A single tryptophan sat at the site on our target, a bacterial S23 ribosomal protein, where helices ran alongside the loop that began the chain. Facing it was a minibinder of 86 residues. Every structure and binding effect here was a prediction, drawn from computer-built interfaces rather than measured.

The target: MSTIKFHQDLKVYQKSFEVAQQIYELSKAFPKEELYSLADQIRRSSRSVTANVSEAWGKRRHEKSFIARLTDSEGEARETQTWNQFAYACNYSMKSNLTICIISIIK

The starting binder: DDFTAADILNRAVSQLDKGDGDKALSVILFLVRFSLDDDDDDDDDDEEKEEAIALIKEFKKNKNNAKALKKIIKDNSELLDKLIVV

Computed backbone of the complex, before any changes:
Amino acid sequence: MSTIKFHQDLKVYQKSFEVAQQIYELSKAFPKEELYSLADQIRRSSRSVTANVSEAWGKRRHEKSFIARLTDSEGEARETQTWNQFAYACNYSMKSNLTICIISIIK
Amino acid sequence: DDFTAADILNRAVSQLDKGDGDKALSVILFLVRFSLDDDDDDDDDDEEKEEAIALIKEFKKNKNNAKALKKIIKDNSELLDKLIVV
């Protein structure tokens, strides 16, 4: 059984980071009028998933804080899923199943 | 200070005693689903994905039963380690 020493040892950290980078690259193809709206929102929320995991790990000795930050991270993942659905509905260069990879955790 | 995957998950289960059962399940699923998604994976991972899907169903079935959730975590500790830890 593996021990977890750093937040980078968590698959949720690694995968959410990869998805956030993928979203950054894909959102470059959004129309210019989305730069400070949908592109900004999806970049912020997807990065917040990873940032909240890191913060949860830093607070891990305080059980309530640890779980609350993980819940915040999940909330950001759900928000990112919503932004991705808008991007897909607008026929931007987003994959319809991107949320299935990491951010579609609701099923 | 070193944590195992089971240590993290049992902390989520403790939220049931505080009346937060939906939060407990939500955190558990958030942590375990990150291995399920890769279309490009070799067939070597298909058995683990099937086991993970079955495990998720067991968590959902028992979402309000802390004793059952703790047993599920104990009984599946090796799989959960693979699902949560790099």

A script chose the replacements, always in the binder, and each mutant was compared with the incumbent, the best design up to that point.

## Positions 5 and 31

We began with A to R at position 5 and L to K at position 31. Predicted affinity fell sharply. The binder's A5 had grazed target I4, and L31, in the second helix, had rested on target V12. The mutant could not be placed reliably. Long, charged side chains may have suited these greasy spots poorly, though either could have been responsible.

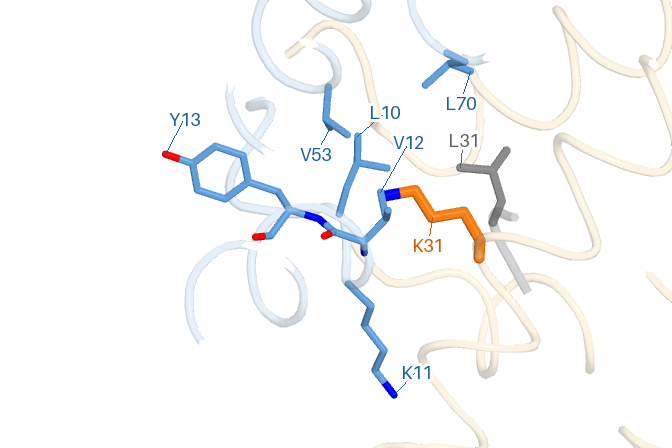
L to K at position 31, overlaid on the earlier pose near target V12 and L70, with the old side chain gray, the new orange and target residues blue. Only one of the repeated predictions is pictured each time, with dashes for its possible hydrogen bonds; the description keeps to bonds found in a majority of the models.

## Positions 14 and 84

Next came S to R at position 14 and I to D at position 84. This mutant showed far poorer predicted binding, with no trustworthy pose. Binder S14 had hydrogen-bonded to target E63, and I84 had paired its backbone with target K11. Aspartate could in principle make that same bond, so the old contacts left the cause open.

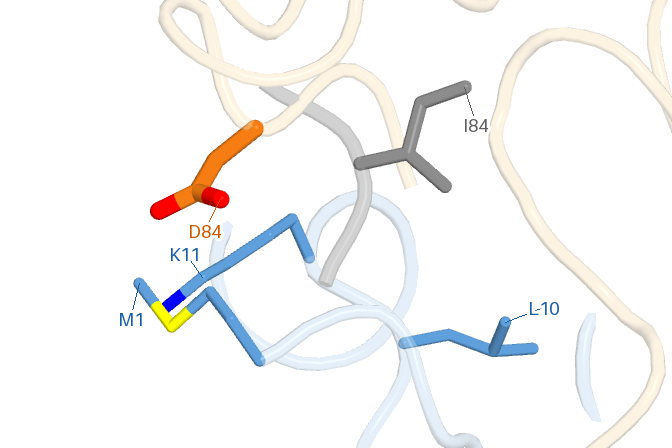
I to D at position 84, near target L10 and K11.

## Positions 26 and 85

With S to N at position 26 and V to I at position 85, there was reason to expect neither stronger nor weaker binding. Position 26 gave up its hydrogen bond to target E74, while the larger I85, in the binder's tail, added target T3 to its contacts with S2 and I4. The starting design stayed.

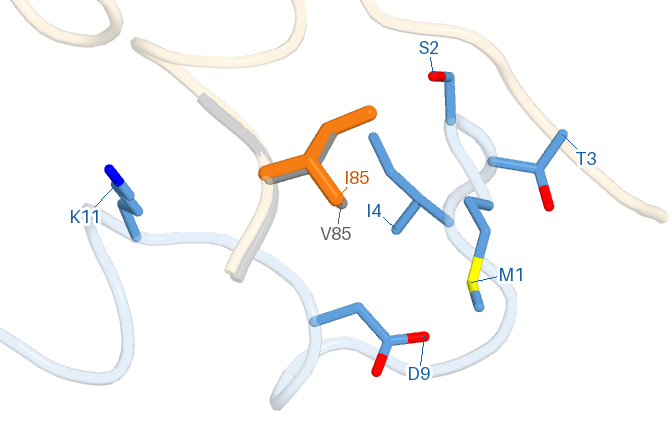
V to I at position 85, beside target S2, T3 and I4.

## Positions 15 and 37

The mutant with Q to S at position 15 and D to A at position 37, set against the incumbent, was predicted to be an equivalent binder. Both shorter side chains let go: position 15 of target I67, and position 37 of target C101 and a salt bridge with K15. Those contacts appeared dispensable.

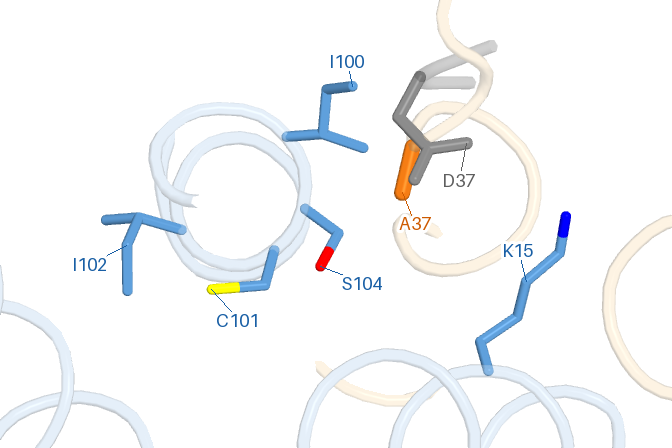
D to A at position 37, near target K15 and C101.

## Positions 33 and 34

For R to E at position 33 and F to V at position 34, the computed verdict was an improvement. In the second helix, R33 had hydrogen-bonded to the backbone of target I105 and K107, whereas E33 only brushed the stretch just before them. F34 had touched target V12, K15, I102 and I105; the smaller V34 settled against K11, V12 and K15.

Less bulk and less positive charge may have suited a surface bearing lysines, although neither replacement was tested alone. Both were carried forward in the new incumbent.

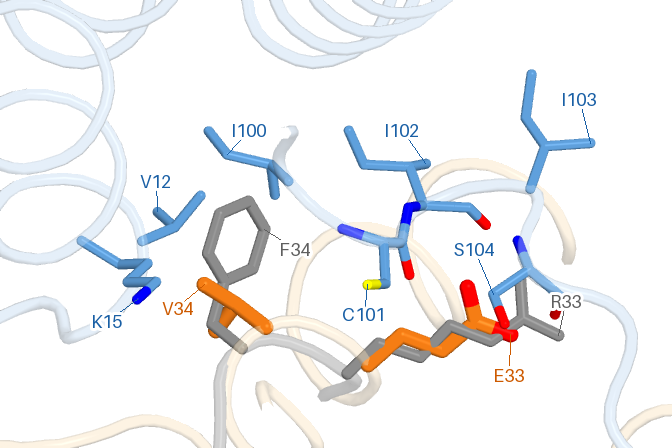
R to E at position 33 and F to V at position 34, with target V12, K15 and I100 through S104.

## Positions 18 and 81

After K to D at position 18 and D to N at position 81, predicted affinity was maintained. Reversing the charge at 18 exchanged a salt bridge with target E63 for one with its neighbor K64. In the fourth helix, N81 kept both hydrogen bonds to target S2, which an amide could make without a charge.

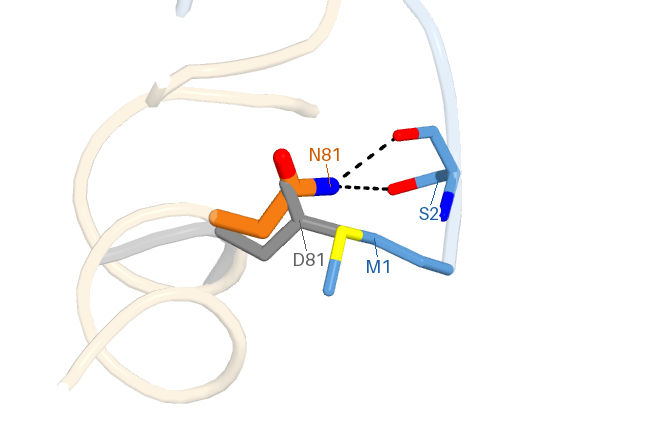
D to N at position 81, beside target M1 and S2.

## Positions 37 and 86

The mutant carrying D to E at position 37 and V to I at position 86 showed unchanged binding in the model. E37 left target K15 for T99, again suggesting an optional salt bridge. At the binder's tip, I86 lost touch with target L10 but preserved the backbone bond to D9.

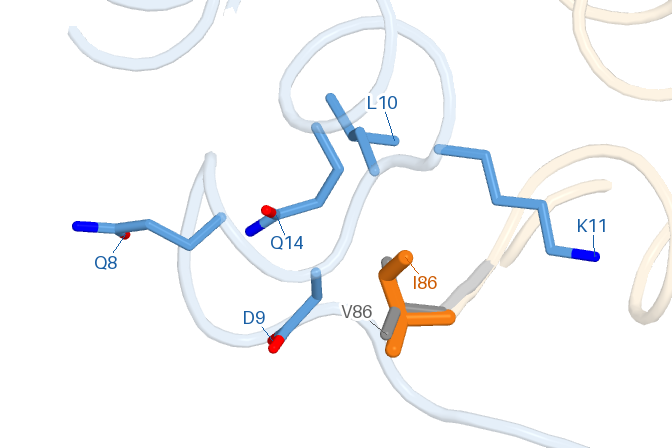
V to I at position 86, along target Q8 through K11 and Q14.

## Positions 4 and 18

T to V at position 4 and K to E at position 18 gave no reason to expect a change in binding. Valine, shaped much like threonine, lay against target M1 as before. E18 lost the bridge to target E63 and scarcely reached K64, so position 18 seemed not to need a charged partner.

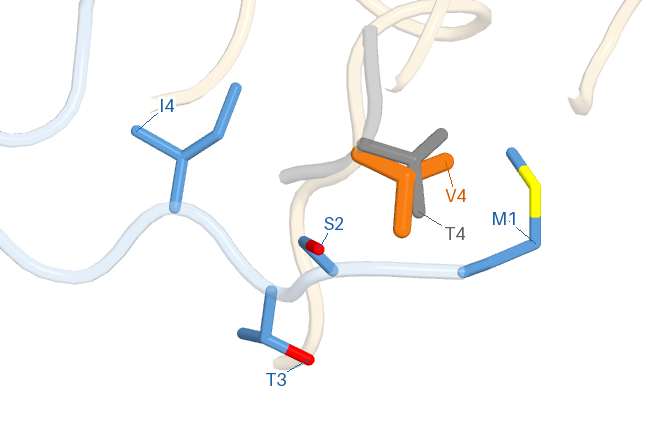
T to V at position 4, near target M1 through I4.

## Positions 3 and 84

With F to I at position 3 and I to L at position 84, the mutant was modelled as the incumbent's equal. In the binder's opening loop, F3 had nestled against that tryptophan, target W57, along with R60 and F66. I3 no longer reached F66 but kept the rest, including a backbone bond to target I4. L84 held its backbone pairing with target K11. Both positions apparently accepted another hydrophobic residue.

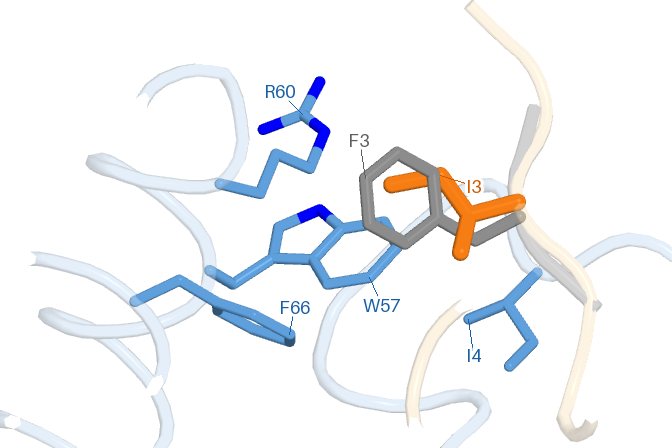
F to I at position 3, among target I4, W57, R60 and F66.

## Positions 77 and 81

S to F at position 77 with D to N at position 81 amounted to a large predicted setback. Both still touched target M1, but N81 lost its bond to the backbone of target S2, and distant contacts with target F66, I67 and K11 slipped. Since N81 had been tolerated earlier, suspicion fell on the bulky F77, which may have shifted the binder.

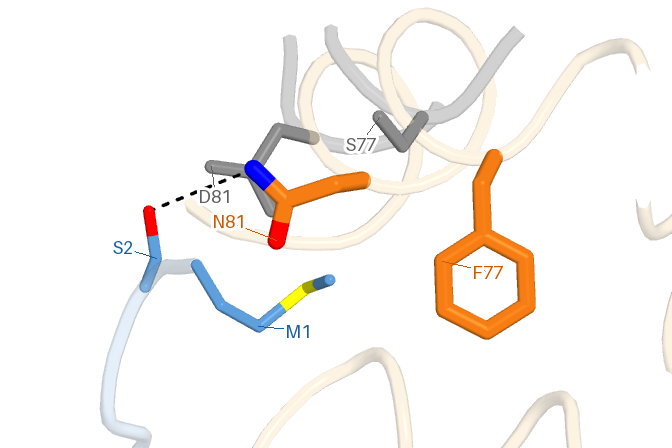
S to F at position 77 and D to N at position 81, beside target M1 and S2.

## Positions 1 and 77

Then came D to Q at position 1, paired with S to F at position 77. Computed affinity dropped steeply, and no dependable pose emerged. Neutral glutamine could not reproduce the salt bridge from binder D1 to target R61. Still, F77 had now featured in two severe losses, strengthening the case against a large ring beside target M1.

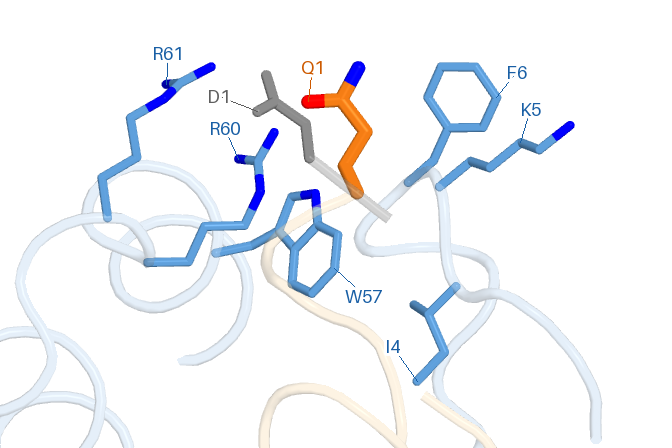
D to Q at position 1, overlaid on the earlier pose near target W57, R60 and R61.

## Positions 11 and 12

The mutant with R to Y at position 11 and A to N at position 12 showed poorer predicted binding. In the first helix, Y11 retained the arginine's bond to the backbone of target R60 and its contacts with E63 and F66, and added I67. Position 12 skimmed target I67 either way. These contacts did not explain the decline, though removing a positive charge beside acidic target E63 was one possibility.

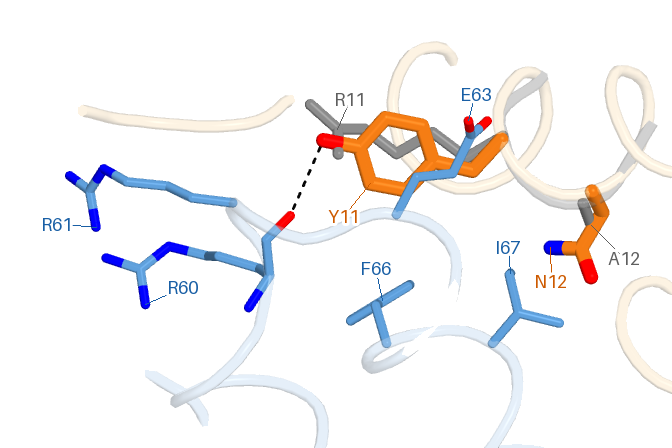
R to Y at position 11 and A to N at position 12, facing target R60, E63, F66 and I67.

## Positions 15 and 31

For Q to K at position 15 and L to F at position 31, there was reason to expect weaker binding. Position 15 stayed on target I67. F31 reached beyond target V12 to L10 and L70, but binder V27 lost L70 and binder K18 lost its bridge to target E63. The ring may have crowded its neighbors, although the new lysine could not be cleared of blame.

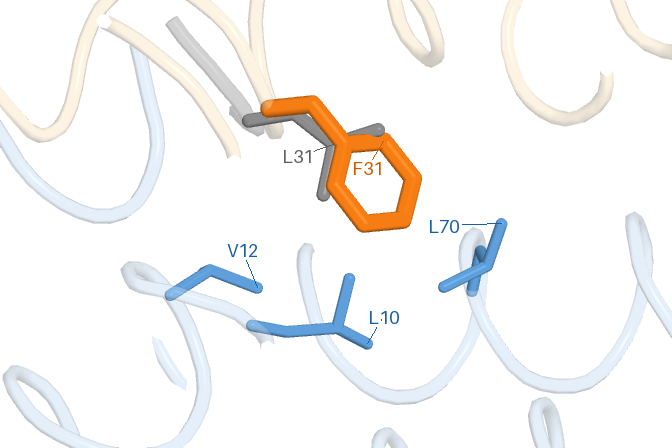
L to F at position 31, among target L10, V12 and L70.

## Positions 33 and 35

E to Q at position 33 with S to D at position 35 yielded a predicted match for the incumbent. Q33 lay against target K11 and V12, taking over contacts from binder V34, while D35 lost the serine's faint touch on target K11. A negative charge at 33 therefore seemed unnecessary.

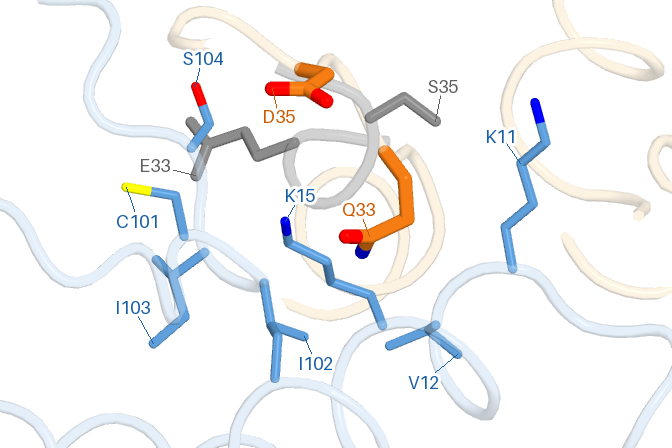
E to Q at position 33 and S to D at position 35, near target K11, V12, K15 and C101 through S104.

## Positions 30 and 33

The computed result for F to N at position 30 and E to V at position 33 was a major setback. Binder F30 had spread across target V12, S73, E74 and I102; N30 offered only a hydrogen bond to E74. V33 made no lasting contact, but E33 had made little, so the lost aromatic surface was the likelier cause.

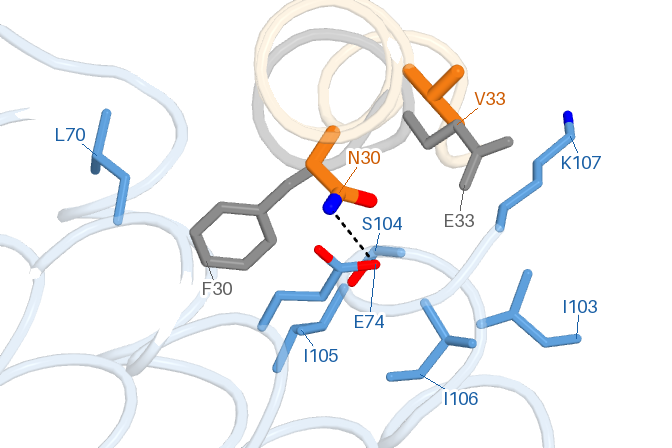
F to N at position 30 and E to V at position 33, near target L70, E74 and I103 through K107.

## Positions 30 and 83

With F to E at position 30 and L to F at position 83, predicted affinity decreased greatly, and the model found no convincing pose. Binder L83 had only glanced off target K11. Glutamate at 30 would have removed the ring and brought a negative charge near target E74. This fitted a need for hydrophobic bulk there, though F83 may have contributed.

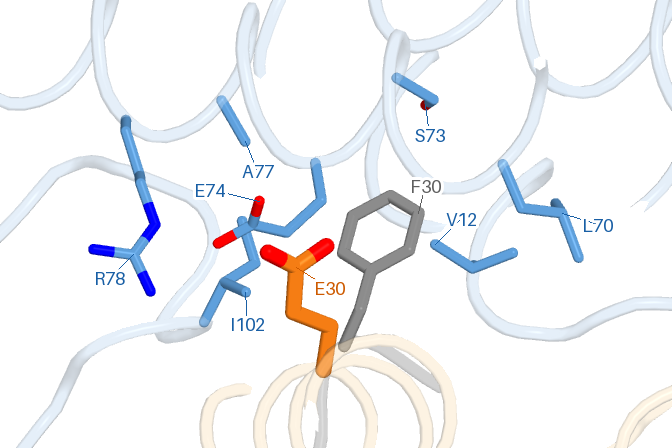
F to E at position 30, overlaid on the earlier pose near target V12, L70, S73 and E74.

## Positions 5 and 8

The mutant bearing A to R at position 5 and I to Y at position 8 showed much poorer modelled binding and could not be positioned with confidence. Binder A5 had sat lightly by target S2 and I4, and I8 against target F66. Both replacements added bulk to the first helix. R5 had now accompanied two such losses, hinting at limited room, but it was never tried alone.

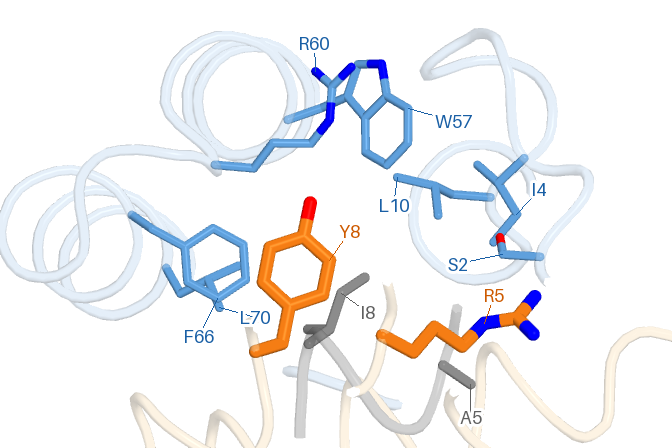
A to R at position 5 and I to Y at position 8, near target S2, I4, W57 and F66.

## Positions 3 and 26

F to M at position 3 and S to R at position 26 gave reason to expect stronger binding. Flexible M3 kept the backbone bond to target I4 and the contacts with W57, R60 and F66, including the one isoleucine had missed. S26 had by now been only loosely near target E74; R26 formed a salt bridge with it, despite the like charge of target R78 nearby. Binder D1 also gained a backbone bond involving target R60. The new bridge was a plausible contributor, but the replacements came together, and both were kept.

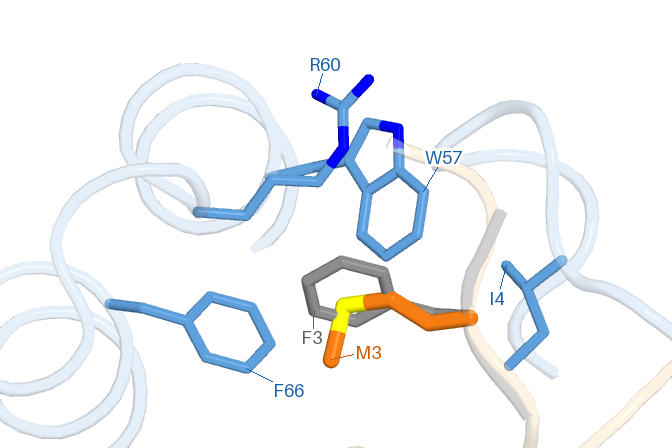
F to M at position 3, among target I4, W57, R60 and F66.

## What the target wanted

That mutant was the best design overall, with a confidently modelled interface and better predicted binding than the start. It carried M3, R26, E33 and V34.

Its sequence: DDMTAADILNRAVSQLDKGDGDKALRVILFLVEVSLDDDDDDDDDDEEKEEAIALIKEFKKNKNNAKALKKIIKDNSELLDKLIVV

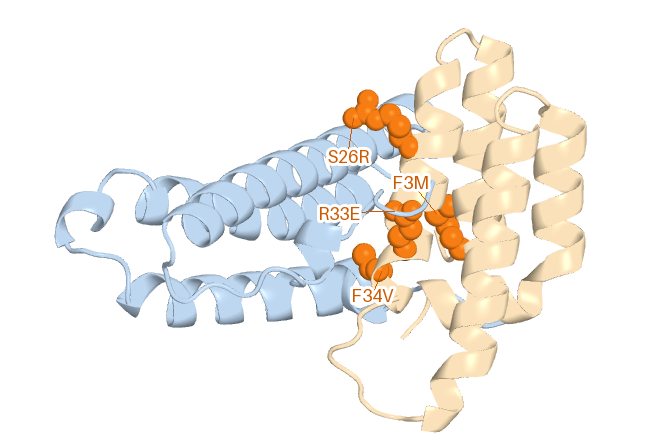
The final complex, with the target pale blue, the binder pale orange and the side chains changed from the start as orange spheres.

The predictions favored a hydrophobic core of contacts: binder F30 across target V12, S73 and E74, with moderately sized I8, V27, L31 and V34 against target F66, I67, L70 and V12. Binder position 3 suited a nonpolar side chain beside target W57, with methionine in the best design. Backbone bonds from binder positions 3, 84 and 86 fastened target I4, K11 and D9, and a polar residue at 81 held target S2.

Around this core, the models favored keeping R11 and S14 near target E63, an arginine at 26 facing target E74, and glutamate or glutamine at 33. The salt bridges from binder positions 18 and 37 appeared optional.

With the caution that replacements always came in pairs, the predictions argued against a polar residue at binder position 30, added bulk at 5, 8 or 77, lysine or phenylalanine at 31, and aspartate at 84.